A tryptophan sits in a loop on the surface of this target, a dinitrogenase iron-molybdenum cofactor biosynthesis domain-containing protein from Campylobacterota. With a neighboring strand and a helix, that loop formed the site for a designed 119-residue nanobody. None of the binders described here was made or assayed, so every structure and every effect on binding is a prediction.

Target sequence: MKIIITSDGEWMNSKFCPHFEECKYIILYDTKTKEYSSMKSPAYQTKDKNKLISFLKAIFMKNIITGKDIDDKYFKIYIPQKKEATIEEVLIEFLESLNI

Starting nanobody: EVQLQESGGGLVQAGGSLRLSCAASGRTSSISGIGWFRQAPGKEREFVAEIMLRLGATYYADSVKGRFTISRDNAKNTVYLQMNSLKPEDTAVYYCAARGAGSDEPDYWGQGTQVTVSS

In silico complex, binder last:
Amino acid sequence: MKIIITSDGEWMNSKFCPHFEECKYIILYDTKTKEYSSMKSPAYQTKDKNKLISFLKAIFMKNIITGKDIDDKYFKIYIPQKKEATIEEVLIEFLESLNI
Amino acid sequence: EVQLQESGGGLVQAGGSLRLSCAASGRTSSISGIGWFRQAPGKEREFVAEIMLRLGATYYADSVKGRFTISRDNAKNTVYLQMNSLKPEDTAVYYCAARGAGSDEPDYWGQGTQVTVSS
Repeated sequence: MKIIITSDGEWMNSKFCPHFEECKYIILYDTKTKEYSSMKSPAYQTKDKNKLISFLKAIFMKNIITGKDIDDKYFKIYIPQKKEATIEEVLIEFLESLNI
Repeated sequence: EVQLQESGGGLVQAGGSLRLSCAASGRTSSISGIGWFRQAPGKEREFVAEIMLRLGATYYADSVKGRFTISRDNAKNTVYLQMNSLKPEDTAVYYCAARGAGSDEPDYWGQGTQVTVSS
């Protein structure tokens, strides 16, 4: 399973960003390989959520951890209970919710 | 304080392999990730790889993907860097580095171990 997390920074120990279109980075985590990568969000400069939505659809990313539902049936949105947390912490919360 | 001790560096021919070790001691509960940086003569220090101690998540610089593998022991006190298909451009001092939660830069550094890849 591949998961996208909205982030203030490039690393697993960076601060989770609950704001989908305002995040500076997105983190991609693969649960099968346990590898992650990061990139600047396509939405960051313009704060246009549609740029990030279009990008994620183009790379077939469905599982998103962010602060609120983005009202698009393509995506499965997980909203962390603890929003003041690191990327690793919100990711662990999500994975525990799936019993994996 | 956390102390980091590297070992396993040396001289190897191109195409060869080395395994670096980083032993962490002291207040290791305060660190969230351990990784490796390297610095070649006349160049800036660059990121190589990192492993997260809770999740086991790994991240690699593009220049080493598919050739290097970072791993940890079950006690999480030792981190390894398996370096395969080594190239002359991998020649550098390799530093173990550790970061705490929320840190964008490493908080702790080892003294470094020399890796030299001859053609």

Residues are numbered sequentially along each chain, with no antibody numbering scheme. In the starting model, the binder's framework residue F47 rested against that tryptophan, the target's W11, while CDR3 hydrogen-bonded to the target's N13. CDR2 covered the rest, running along the target's strand from K34 to S37 and reaching the helix that carries E88, L91 and I92. Each round edited the best design so far, the parent, and was compared with it.

Round 1 tried E50F in CDR2, and the calculation disfavored it. The glutamate had only grazed the target's W11 and Y36. Phenylalanine might seem a natural partner for those rings, but it too merely brushed them, along with N13, while the binder's M52 picked up a contact with N13. The edit apparently added bulk without finding a snug fit, and it was dropped.

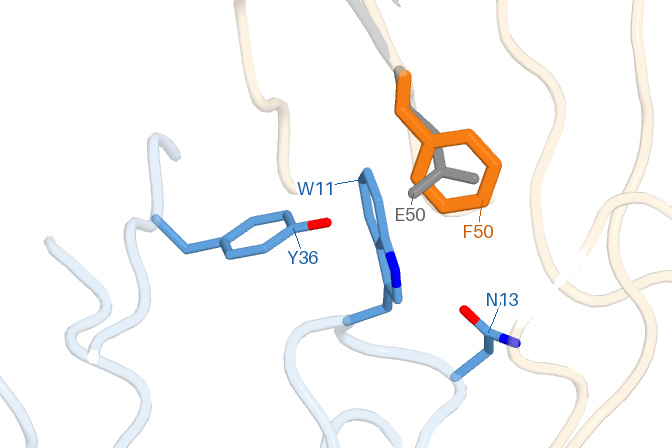
E50F beside the target's W11, N13 and Y36, with the old side chain in gray, the new one in orange and target residues in blue. Each close-up shows one of several predicted models, with close polar atoms joined by dashes; the description keeps to bonds found in a majority of the models.

Round 2 made the edit M52F, also in CDR2, which was predicted to stabilize the complex. Methionine had lain against the target's M12 and E88. Phenylalanine gave up E88, kept M12 and reached W11, N13 and Y36, so its broad, flat ring probably suited this largely hydrophobic patch between loop and strand. Nearby, the binder's R54 gained contact with the target's E88 and a salt bridge to E89. This design became the parent.

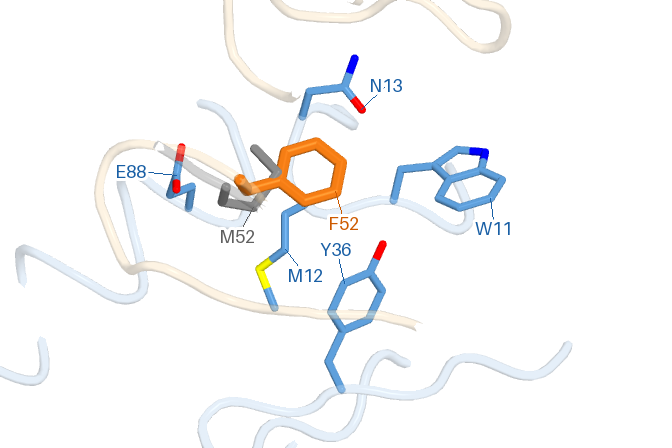
M52F among the target's W11, M12, N13, Y36 and E88.

In round 3, E105T in CDR3 left the score about where it was. Neither glutamate nor threonine made lasting contact with the target, so removing the charge had little to act on. The parent stayed.

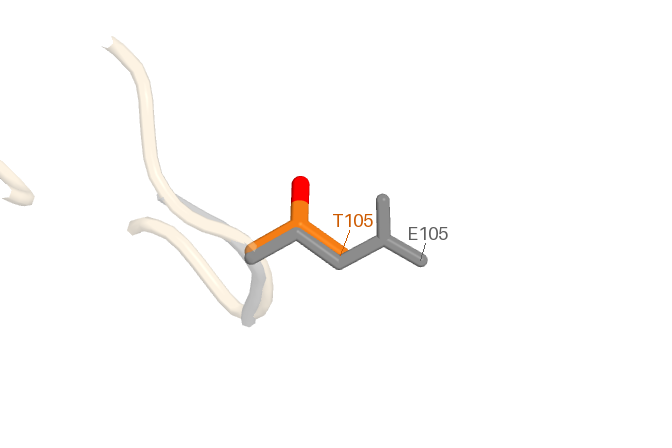
E105T, with no target residue near enough to be drawn.

Round 4 brought A57L in CDR2, which was strongly disfavored by the calculation. The alanine had nestled against the target's M12 and Y29. Leucine kept those partners and added K34, but next door the binder's T58 lost its backbone hydrogen bonds to the target's K34 and Y36, and F52 lost touch with Y36. Such bonds between backbones need the chains to lie close and in register. The larger side chain likely propped CDR2 away from the strand, and the alanine was retained.

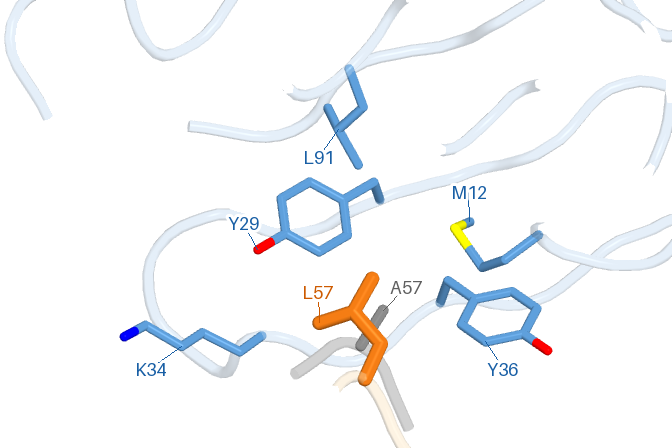
A57L with the target's M12, Y29, K34, Y36 and L91.

With G102T in CDR3, round 5 produced a design that was superior by the score. The glycine had formed a hydrogen bond between its backbone and that of the target's N13, whereas threonine only skimmed that residue. The contacts do not explain the gain. Threonine may have restrained a flexible loop, though that is a guess. The edit joined M52F in the parent.

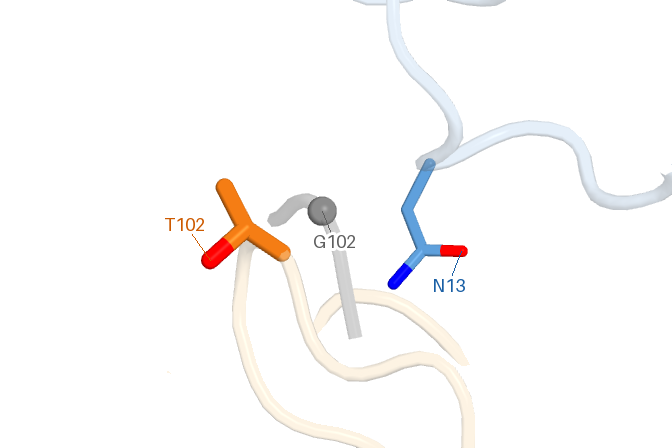
G102T next to the target's N13.

Round 6 tested T58L in CDR2 and was predicted to leave stability essentially unchanged. Leucine preserved the backbone hydrogen bonds to the target's K34 and Y36 and added contact with K34 and E35. This position seemed to work mainly through its main chain, with little to gain from laying a greasy side chain against charged neighbors. The parent kept threonine.

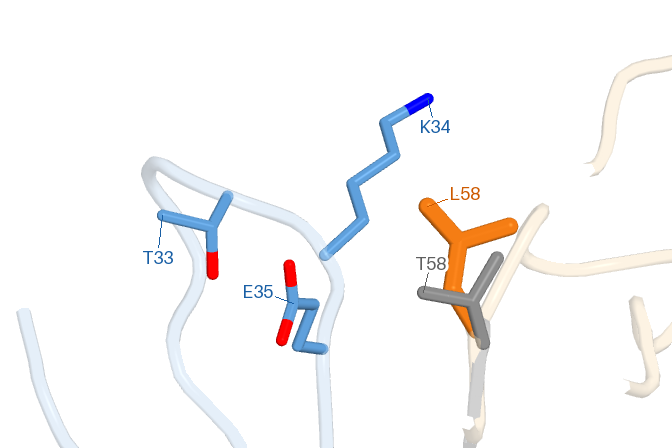
T58L alongside the target's T33, K34 and E35.

Round 7 introduced L55Y in CDR2, and the result was far inferior by the score. Leucine had fitted against E88 and L91 on the target's helix. Tyrosine leaned on K34, I92 and L95 instead, keeping a backbone hydrogen bond to E88 and adding one to K34. Meanwhile the binder's R54 lost its hold on E88 and its salt bridge to E89. The ring was probably too large for the leucine's niche and displaced this part of the loop, so the edit was discarded.

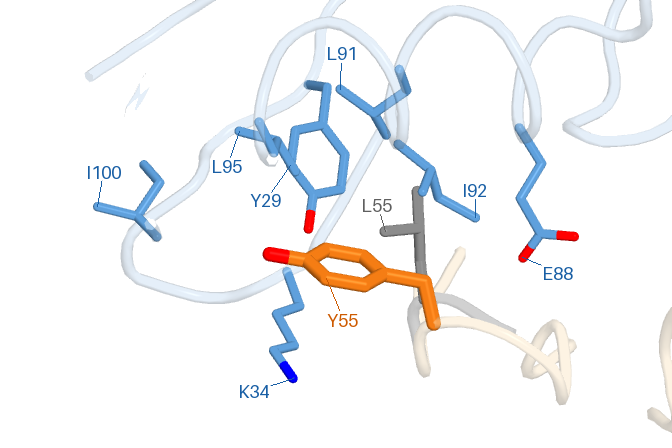
L55Y amid the target's Y29, K34, E88, L91, I92, L95 and I100.

The calculation was indifferent to round 8's edit, R54L in CDR2. Like arginine, leucine touched the target's E88 and I92 and made a backbone hydrogen bond to E88, but it could not form the salt bridge to E89. That bridge thus appeared dispensable, as charge pairs exposed to water often are. Arginine remained in the parent.

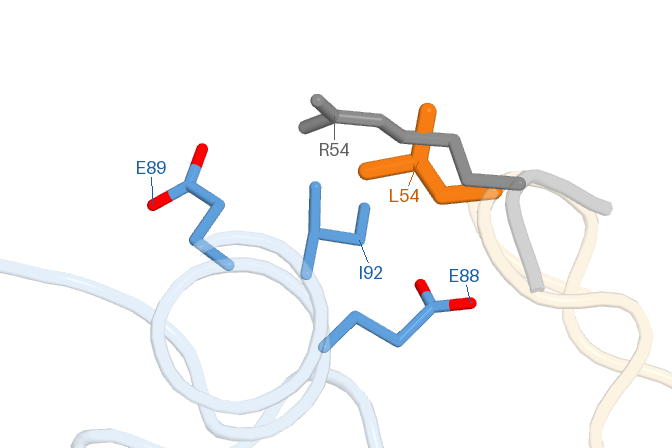
R54L near the target's E88, E89 and I92.

A101K in CDR3, the edit of round 9, was neither superior nor inferior by the score. Alanine had been in slight contact with the target's N13, and lysine made a backbone hydrogen bond to it. The new positive charge found no partner, which may be why so little changed. The edit was not adopted.

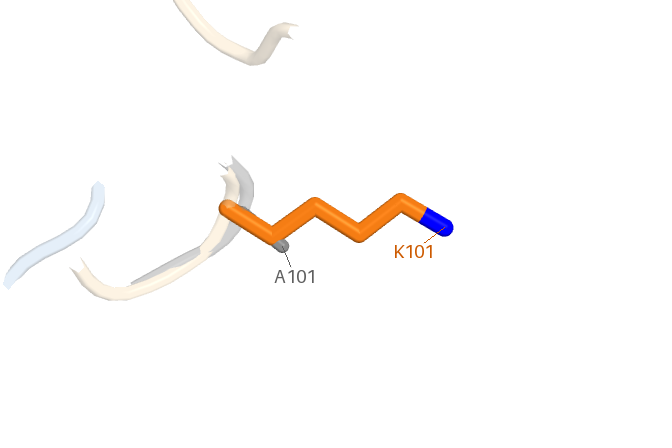
A101K, with no target residue within drawing range.

Round 10 tried F52P, which was predicted to destabilize the complex severely. Proline still touched the target's M12 and Y36 but no longer reached N13, and the binder's A57 came away from M12. A new hydrogen bond from the binder's E50 to the target's Y36 did not make up the difference. Proline's small ring presumably filled much less of the space, and it also constrains the backbone. Phenylalanine stayed.

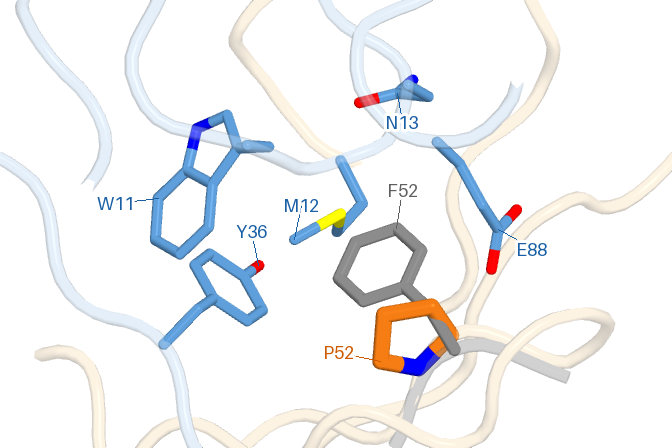
F52P facing the target's W11, M12, N13, Y36 and E88.

In round 11 came L55W, and the calculation disfavored it heavily. Tryptophan hydrogen-bonded to the target's Y29 and lay against Y29, E88, I92 and L95, but it lacked leucine's contact with L91. The binder's R54 also lost its backbone hydrogen bond to E88, and A57 parted from Y29. As with tyrosine, a large ring seemed to gain new partners by giving up the seat at L91 and unsettling its neighbors. The parent was unchanged.

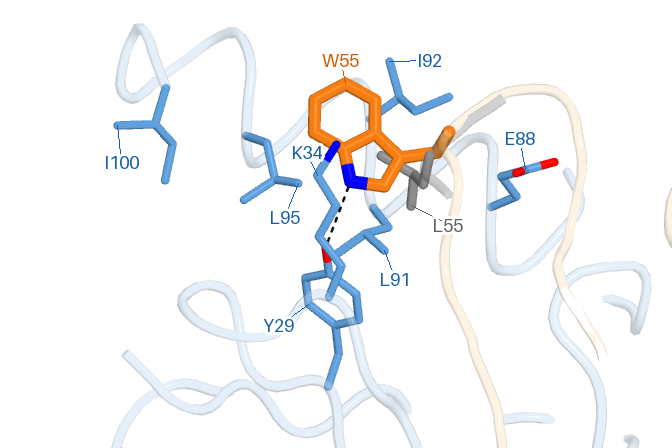
L55W surrounded by the target's Y29, K34, E88, L91, I92, L95 and I100.

Round 12 paired Y59W in CDR2 with S103G in CDR3, and the combination was inferior by the score. Tryptophan touched the same target residues as tyrosine had, W11, Y36 and S37, and glycine kept serine's backbone hydrogen bond to N13. The contacts offered no explanation, and this round alone could not apportion the loss between the edits. Neither was kept.

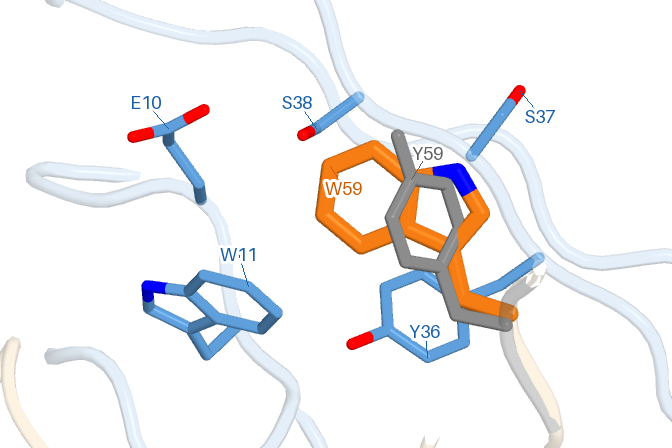
Y59W with the target's E10, W11, Y36, S37 and S38.

Round 13 removed a side chain with F52G, and the prediction was a much less stable complex. Where phenylalanine had met the target's M12, N13 and Y36, glycine only came within grazing distance of E88. The binder's R54 lost its backbone hydrogen bond to E88 as well. Taken with methionine and proline, this suggested that position 52 needed a large hydrophobic side chain to fill the space, so the parent kept its ring.

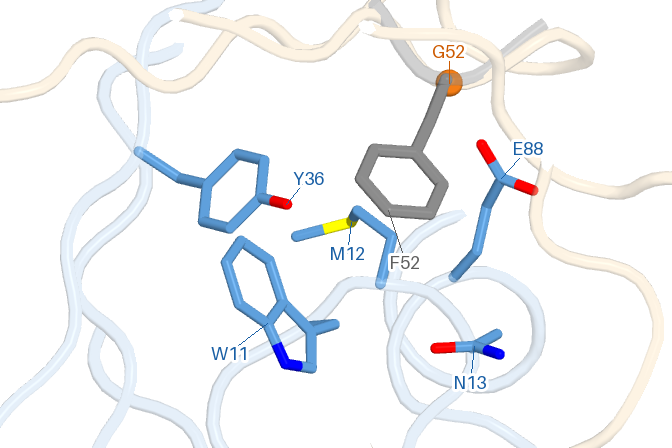
F52G opposite the target's W11, M12, N13, Y36 and E88.

Round 14 combined S32G in CDR1 with R54N, a pair that the calculation disfavored. Serine's faint contact with the target's N13 vanished, and the binder's R99 also lost touch with N13. Asparagine kept the backbone hydrogen bond to E88 but gave up the packing against E88 and I92 and the salt bridge to E89. Since leucine had shed that bridge harmlessly, the lost packing is a likelier cause, though S32G could equally have contributed. Both edits were set aside.

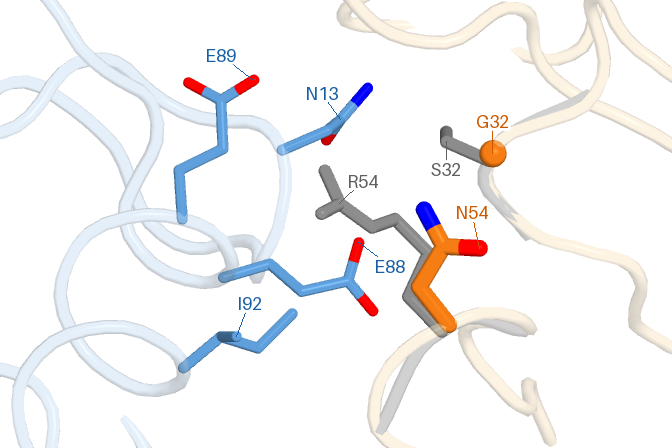
R54N and S32G, shown with the target's N13, E88, E89 and I92.

Y59P, in round 15, came out about level with the parent by the score. Proline held on to the target's Y36 but let go of W11 and S37. Elsewhere, the binder's L55 gained a backbone hydrogen bond to K34, while F52 lost contact with N13 and R54 lost its backbone bond to E88. The changes may have offset one another, but the tyrosine ring was evidently not essential. With nothing gained, the parent stood.

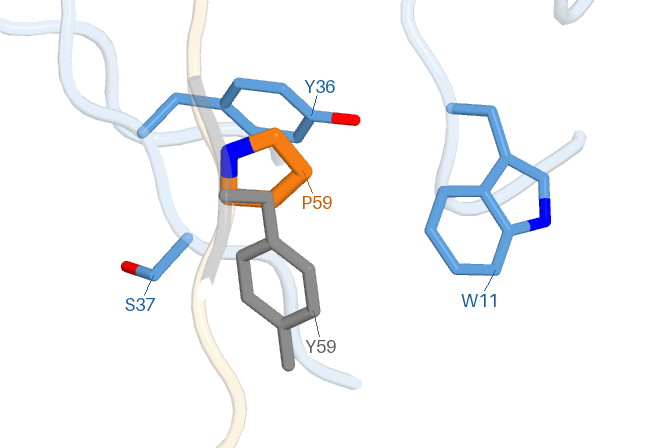
Y59P by the target's W11, Y36 and S37.

Round 16 made Y59W on its own, and it was predicted to destabilize the complex. Tryptophan retained tyrosine's contacts with the target's W11, Y36 and S37 and extended to E10. It could therefore have accounted for the loss in round 12 without help from S103G. Given that proline was tolerated, this position may have been more sensitive to extra bulk than to a smaller side chain, although the contacts showed no clear fault. Tyrosine was retained.

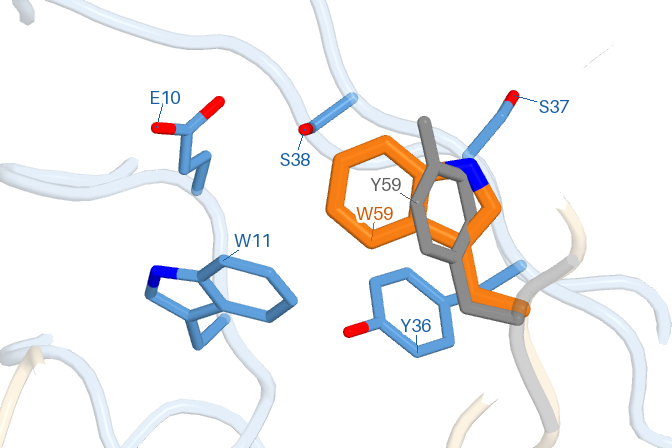
Y59W against the target's E10, W11, Y36, S37 and S38.

Round 17 joined A101K and T102Y in CDR3, and the calculation favored the pair. Both old residues had only skimmed the target's N13. Tyrosine restored the backbone pairing with N13, spread across S14, K15, A85 and T86, and hydrogen-bonded to the backbone of A85, linking two target loops. Lysine now lay against T86 and formed a salt bridge with E89. Because A101K alone had made no difference on the same parent, the gain appeared to require the tyrosine, perhaps partly because it brought the lysine into reach of the helix. T102Y was never tried alone, so the lysine's share remained unknown. Both edits were carried forward.

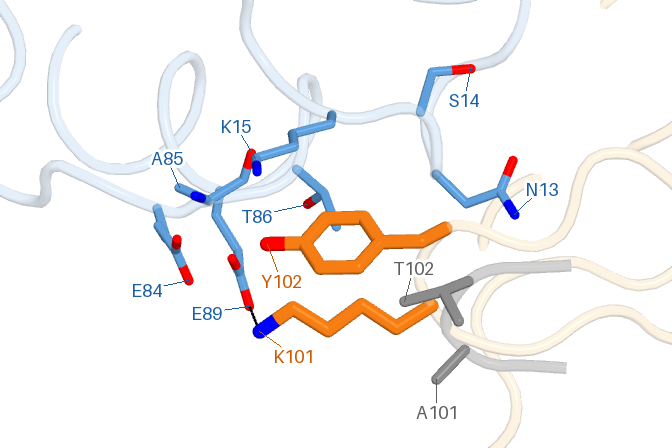
T102Y and A101K with the target's N13, S14, K15, E84, A85, T86 and E89.

That design was the best of the run. It differed from the start by M52F, A101K and G102Y, was far superior by the score, and had a confidently predicted interface.

Final nanobody: EVQLQESGGGLVQAGGSLRLSCAASGRTSSISGIGWFRQAPGKEREFVAEIFLRLGATYYADSVKGRFTISRDNAKNTVYLQMNSLKPEDTAVYYCAARGKYSDEPDYWGQGTQVTVSS

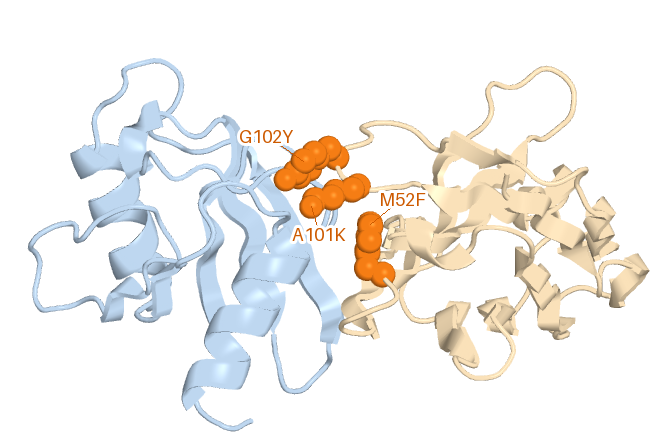
The final complex, with the target in pale blue, the binder in pale orange and the side chains that differ from the start as orange spheres.

For this target, the predictions favor a closely fitted CDR2. Binder position 52 wants a large hydrophobic side chain, with phenylalanine the best of those tried, against the target's W11, M12, N13 and Y36. Position 55 prefers leucine against L91 on the helix, and a small alanine at 57 appears to let the backbone at 58 pair with the target's K34 and Y36. Position 54 accepts arginine or leucine, both able to lie along the target's E88 and I92. In CDR3, the models favor backbone hydrogen bonds to the target's N13, with tyrosine at 102 reaching A85 and T86 and lysine at 101 beside it, facing E89.

The predictions argue against proline or glycine at binder position 52, phenylalanine at 50, large aromatic rings at 55, leucine at 57 and tryptophan at 59. Extra bulk was rewarded where it seemed to find room, and was most costly where it disturbed the fit of CDR2 against the target's strand and helix.